Interviewer: The target is tRNA pseudouridine32 synthase / 23S rRNA pseudouridine746 synthase from Gammaproteobacteria.

Target sequence: MPLDPDFIYDPPQSDLEILYEDTDLIAINKPAGLLSVMGRLPEHQDSAYWRILQKIPQAKVLHRLDMATSGILIFAKHREAEVAMSR

Starting binder: QLDKKLLVRVIKRANKIAERRVRRRRGRGLPAEEEIEETLEEMKKFFEENFGEEGQRFFQIFKRIFLRSL

Computed backbone of the complex, before any changes:
Amino acid sequence: MPLDPDFIYDPPQSDLEILYEDTDLIAINKPAGLLSVMGRLPEHQDSAYWRILQKIPQAKVLHRLDMATSGILIFAKHREAEVAMSR
Amino acid sequence: QLDKKLLVRVIKRANKIAERRVRRRRGRGLPAEEEIEETLEEMKKFFEENFGEEGQRFFQIFKRIFLRSL
Repeated sequence: MPLDPDFIYDPPQSDLEILYEDTDLIAINKPAGLLSVMGRLPEHQDSAYWRILQKIPQAKVLHRLDMATSGILIFAKHREAEVAMSR
Repeated sequence: QLDKKLLVRVIKRANKIAERRVRRRRGRGLPAEEEIEETLEEMKKFFEENFGEEGQRFFQIFKRIFLRSL
């Protein structure tokens, strides 16, 4: 869905709460107002996935939540985990 | 043996419930109490079977966050 040109993206800036982590997965509490993954525009780079990439550079997306929805979001920490979880 | 695919599957289900509620605010159609309870039972089973004594703590954390997202 294209964004309204007057829309201002202002996600919560607090650190992501980590709920669970092991060698394969990391689960976080995504706040409402934060994108799950980076958008196309430079101003939409800040997202749960972008923040995770800063600490886990090989992280991969397993699923998404709508920006407006809060909840649990899980990333794979490497490609082998992503492949295993995607089936 | 840890069934991480089950965890991911359960969380994807929880997220679909939460997204439906946010889109409608009052939740219509599918997000029946039964679907929420089934999701919670699967979370509980996963954490209790895979984490021993600490499984209950992880379950309560995930449960709280899921319920608050509704």

Designer: Every structure and outcome here is a prediction, with no measured affinity behind it.

Interviewer: Does the binder's K5P/I65T variant show enhanced affinity over the starting design?

Designer: Yes, predicted affinity is enhanced, and this becomes the running best. In binder helix 1, K5 lies against target A84, M85 and R87, while P5 keeps only M85. In helix 3, T65 retains the isoleucine's contacts with target L19, N29 and I72 but lets go of G71. Proline is often tolerated near the start of a helix, and threonine may suit the polar N29, but the shrinking contacts don't explain the gain, and neither edit can take sole credit.

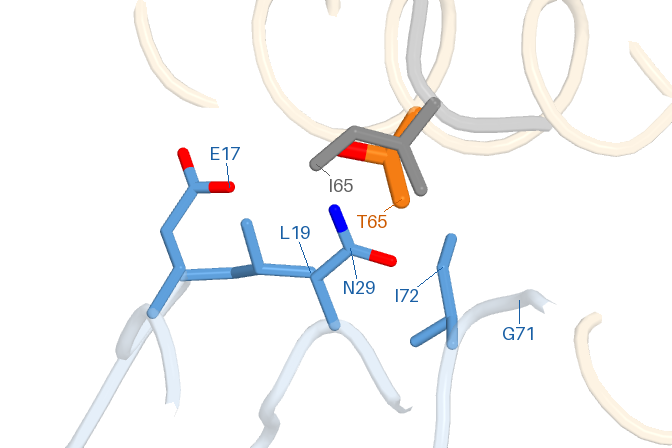
I65T near target E17, L19, N29, G71 and I72, with the old side chain in gray, the new one in orange and target residues in blue. The close-ups each come from a single predicted structure, whose polar contacts are dashed; the description keeps to bonds found in a majority of the models.

Interviewer: Is the V8E/K12Y variant a weaker or stronger partner for the target?

Designer: Much weaker, by prediction. In binder helix 1, V8 rests on target M85 and K12 on target H63, but the variant has no reliable placement on the target. A charged glutamate could be costly against methionine, or the tyrosine ring could crowd the histidine. This trial can't separate the two.

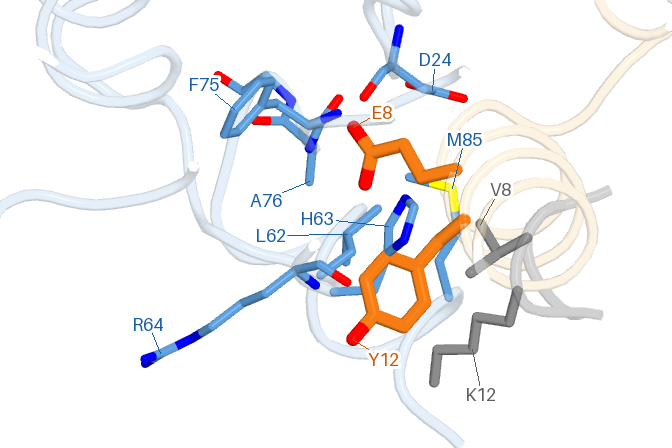
V8E/K12Y laid onto the earlier design's pose, with target residues including L62, H63 and M85.

Interviewer: V8P: good idea or bad idea for binding?

Designer: Bad idea; predicted binding drops steeply. The valine's contact with target M85 gives way to no dependable pose. Proline lacks the backbone NH that a helix uses for hydrogen bonding, so this far into binder helix 1 it probably distorts the stretch facing the target.

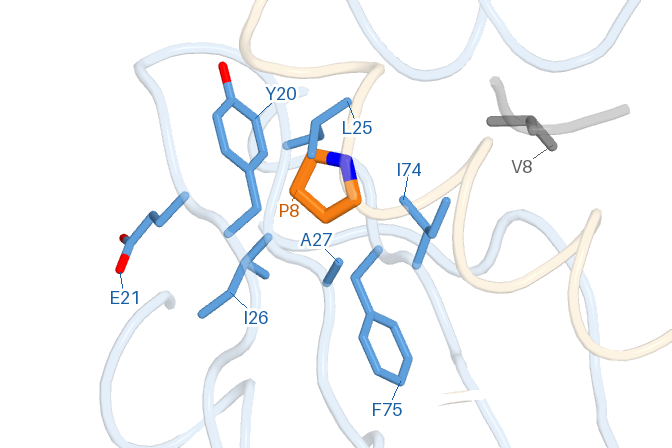
V8P laid onto the earlier design's pose, with target residues including Y20, L25 and I74.

Interviewer: Does K4D enhance affinity over the running best?

Designer: No, computed affinity is greatly diminished. K4, early in binder helix 1, forms salt bridges with target D22 and D24 and lies against target L25 and M85. With aspartate, no convincing complex emerges. Lysine offers a positive tip for the acids and a hydrocarbon stem for their nonpolar neighbours, whereas a short, negative side chain is likely to be repelled.

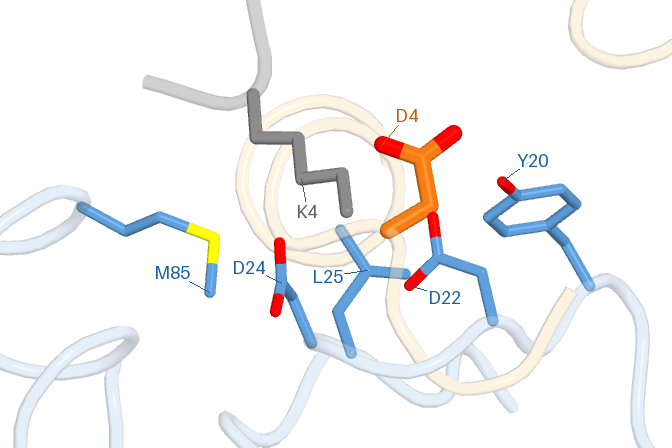
K4D laid onto the earlier design's pose, beside target Y20, D22, D24, L25 and M85.

Interviewer: Is P5A/F62V a weaker or a stronger partner?

Designer: Weaker, the prediction suggests. Binder A5 touches target M85 just as the proline does. In helix 3, however, F62 spans target L19, Y20, A27 and I72, and valine reaches only I72. Uncovering that broad hydrophobic patch is the likelier cause, although the edits come together.

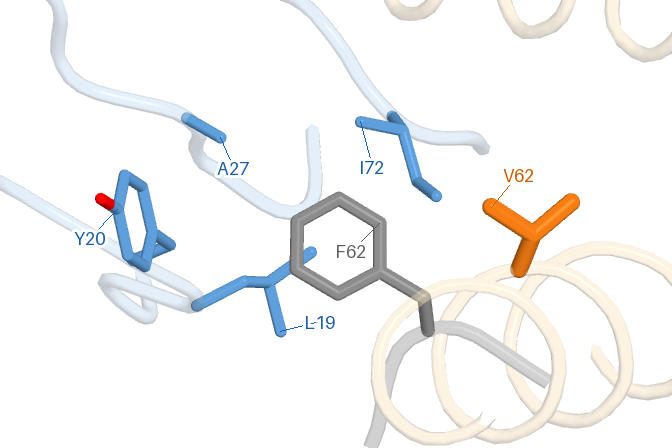
F62V with target L19, Y20, A27 and I72.

Interviewer: Is I11A/E19A a good idea or a bad one?

Designer: A bad one; modelled binding drops. Both edits are in binder helix 1. I11 covers target I72 and I74, while alanine keeps only I74. E19 lies against target L65, D66 and T69 and hydrogen-bonds to the D66 backbone, though it also sits near that residue's like charge. A19 merely grazes T69. Binder L7 picks up target Y20, but binder V22 loses target A68 and binder R23 loses its salt bridge to D66. With so much changing, the blame is hard to assign.

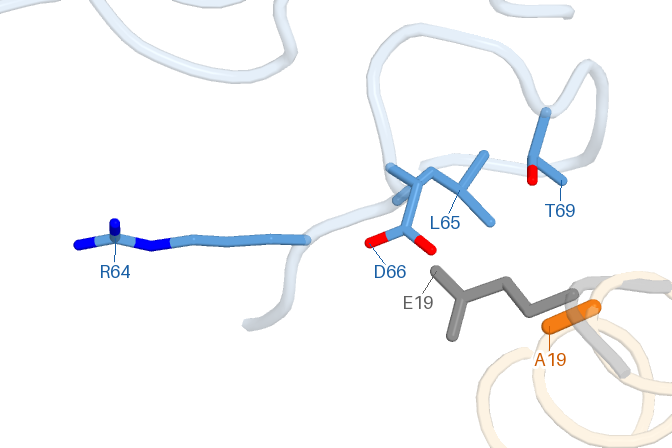
E19A with target R64, L65, D66 and T69.

Interviewer: Does the K4T/P5I variant show enhanced affinity?

Designer: No, it is predicted to be sharply diminished. Binder K4 bridges to target D22 and D24, and P5 touches target M85, but the variant finds no trustworthy pose. Threonine has neither lysine's charge nor its reach, which may be enough to explain this, though the isoleucine could contribute.

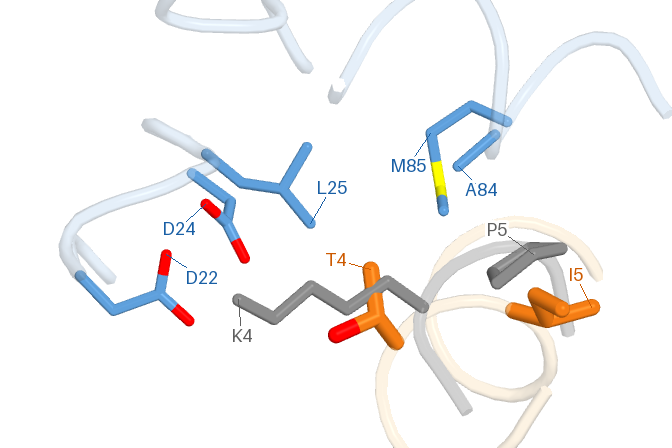
K4T/P5I with target D22, D24, L25, A84 and M85.

Interviewer: Would I11V/S69M make a weaker or stronger partner?

Designer: Weaker, going by the model. Binder V11 still meets target I72 and I74, with one carbon fewer. In helix 3, S69 brushes target S70 and G71, while methionine finds no lasting contact. Elsewhere, binder E19, V22 and F62 lose their packing against target D66, T69 and L19, respectively. The fit seems to loosen, and either edit could be responsible.

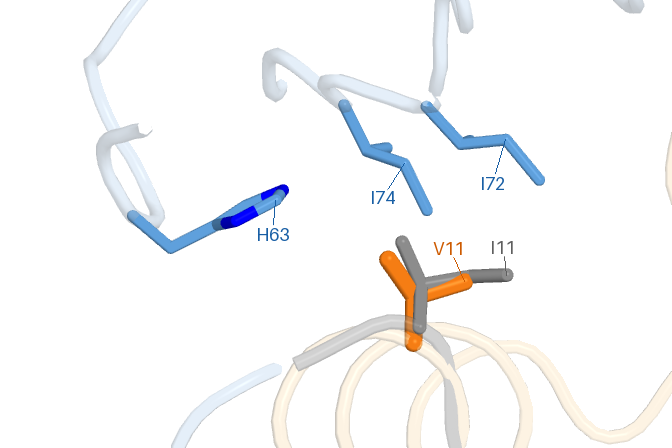
I11V with target H63, I72 and I74.

Interviewer: What about K4I alone, good idea or bad?

Designer: Bad idea; expected binding falls a long way, and the binder has no credible pose. Isoleucine could in principle suit target L25 and M85, but it cannot replace the lysine's salt bridges to target D22 and D24. Since this edit is neutral, the trouble at binder position 4 appears to go beyond repulsion: the positive charge itself seems to matter.

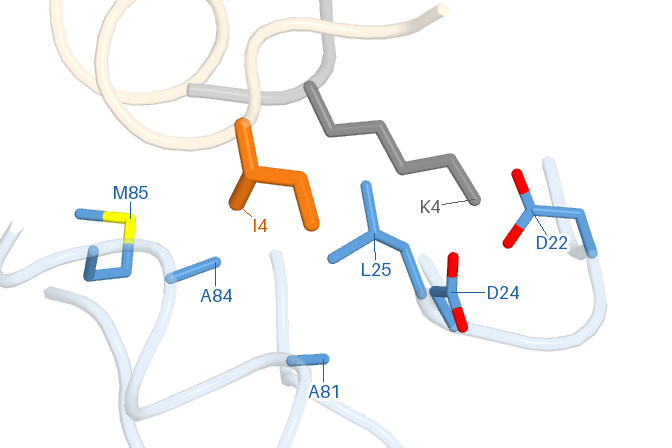
K4I with target D22, D24, L25, A81, A84 and M85.

Interviewer: Does E19A/S69A enhance affinity over the running best?

Designer: Yes, computed affinity is enhanced, and both edits carry forward. Binder A19 gives up the glutamate's contacts with target L65 and D66 and only skims T69, while binder A69 just brushes target S70. In helix 3, R57 gains target Y20 and R68 gains a salt bridge to target E17. In helix 1, L7 loses target I74, and V22 loses target A68 and T69.

Removing a negative charge near D66 may help, as may alanine's preference for helices, but neither edit is isolated. Because E19A also appears in the unfavorable I11A/E19A pair, I11A now looks the likelier culprit there.

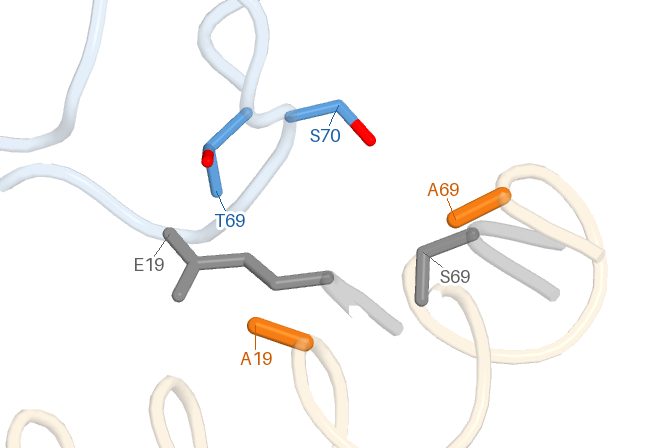
E19A/S69A with the old binder laid onto the new pose, beside target T69 and S70.

Interviewer: Is the K4I/F66W variant a weaker or stronger partner?

Designer: Far weaker, as modelled. Binder I4 does sit against target L25 and M85, but the salt bridges to D22 and D24 are gone. Position 66, in binder helix 3, makes no stable target contact with either ring. Binder V8 also loses target I74, and binder R9 loses a hydrogen bond to the target R87 backbone. K4I is the main suspect, given its effect alone.

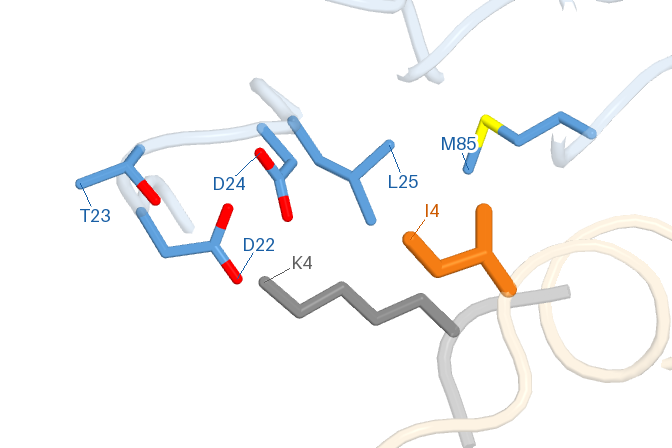
K4I with target D22, T23, D24, L25 and M85.

Interviewer: And K4I/I11A, good or bad for binding?

Designer: Bad; predicted binding drops heavily, with no reliable pose left. Binder helix 1 gives up both the charge that pairs with target D22 and D24 and the bulk that covers target I72 and I74. The trial says little about I11A, since K4I alone has a similar effect on the earlier design.

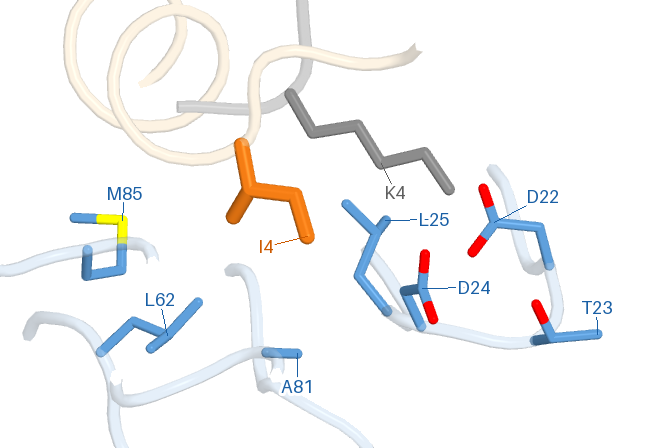
K4I with target D22, T23, D24, L25, L62, A81 and M85.

Interviewer: Does K4I/T65A show enhanced affinity?

Designer: No, it is greatly diminished in the prediction. Binder I4 touches target L25, A81 and M85, without the salt bridges. Binder A65 keeps target L19 and I72 but loses N29. Binder L7, F51 and F62 gain target L25, Y20 and L19, respectively, while binder R9 loses the R87 backbone and binder R57 loses Y20. The added nonpolar contact apparently can't make up for these losses.

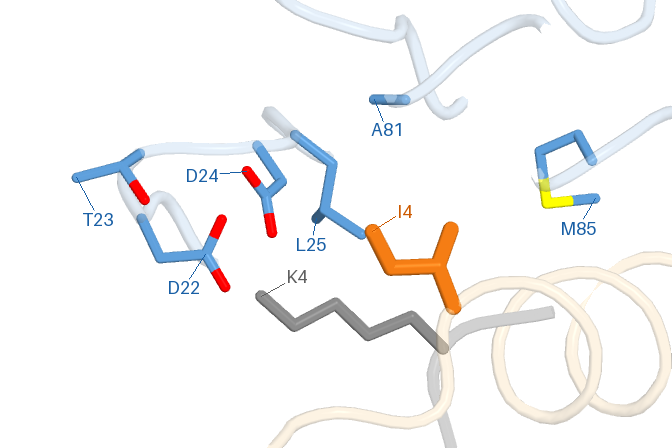
K4I with target D22, T23, D24, L25, A81 and M85.

Interviewer: Is I61V a weaker or a stronger partner?

Designer: Much weaker, according to the model. In binder helix 3, valine still touches target L19 as isoleucine does, and the only contact lost is between binder R57 and target Y20. The extra carbon may help seat the helix, but the contacts don't account for so large a drop.

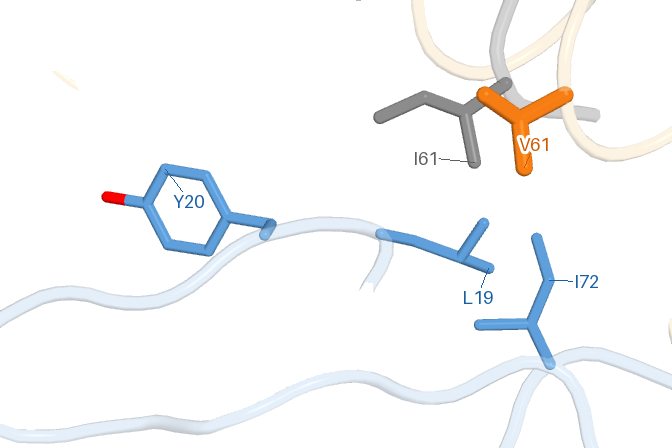
I61V with target L19, Y20 and I72.

Interviewer: A32T/R68K: good idea or bad idea?

Designer: Neither, really. Predicted binding holds about steady, and the running best stays. Position 32 is in a binder loop and has no persistent target contact before or after. Binder K68 preserves the arginine's salt bridge to target E17, suggesting that either positive side chain serves. Binder R9 loses its hydrogen bond to the target R87 backbone, with little apparent net cost.

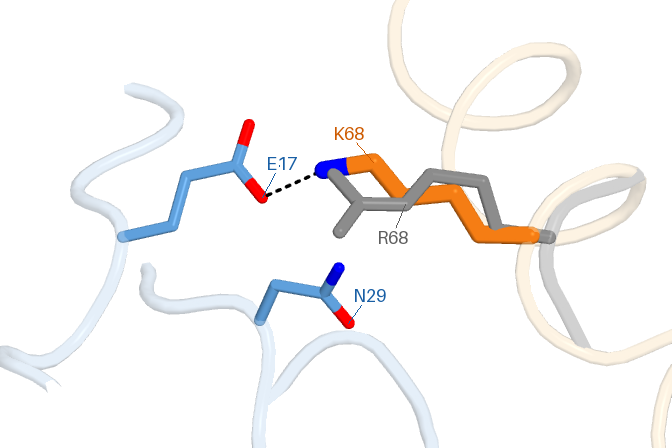
R68K with target E17 and N29.

Interviewer: Does F51L enhance affinity over the running best?

Designer: Yes, predicted affinity is enhanced, and the edit is kept. Position 51 is in binder helix 2. Although F51 touches target Y20 in the starting design, it has no consistent target contact in the running best, and neither does leucine. Better packing within the binder is possible, but the contacts leave the gain unexplained.

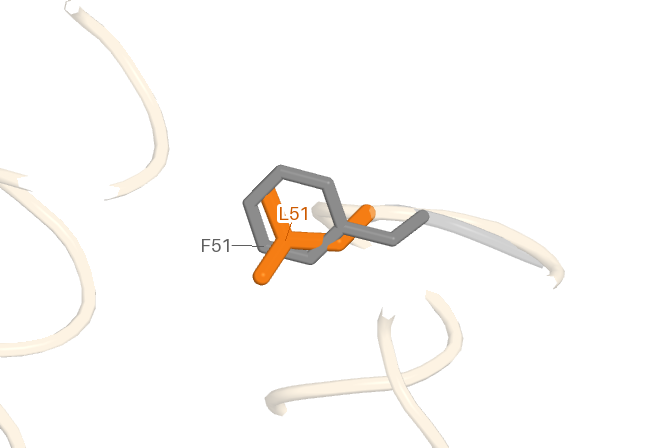
F51L, with no target residue close enough to be drawn.

Interviewer: Which design comes out best overall?

Designer: The one carrying K5P/E19A/F51L/I65T/S69A. It is predicted to bind far better than the start, with a confidently modelled interface.

Final binder: QLDKPLLVRVIKRANKIAARRVRRRRGRGLPAEEEIEETLEEMKKFFEENLGEEGQRFFQIFKRTFLRAL

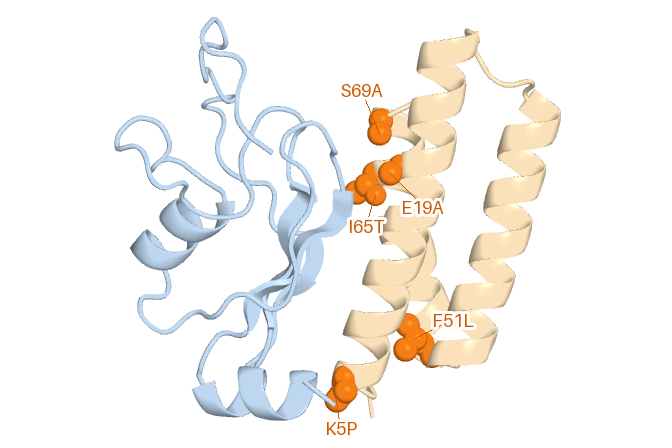
The final complex, with the target in pale blue, the binder in pale orange and side chains that differ from the start as orange spheres.

Interviewer: So what does this target want from a binder?

Designer: The predictions favor two helices carrying nonpolar side chains flanked by positive charges. On binder helix 1, the clearest preference is for a long, positive residue, K4, at target D22 and D24. V8 and I11 supply branched hydrocarbon for target I72, I74 and M85. K12 rests on target H63, and polar N15 hydrogen-bonds to the I72 backbone, though none of these trials changes N15.

On binder helix 3, the predictions favor I61 against target L19, with R57 and F58 on target Y20 and T65 by L19 and N29. R64 and R68 pair with target E17, and lysine appears acceptable at 68. A large ring at 62 seems worth keeping, although F62 is not among the final design's main contacts. Alanines at binder positions 19 and 69 are favored as a pair, as is leucine at 51.

The predictions argue against an acidic or neutral residue at binder position 4, proline at 8 and valine at 61. Less certainly, because the evidence comes from paired edits, they discourage glutamate at 8 with tyrosine at 12, and smaller side chains at 11 or 62.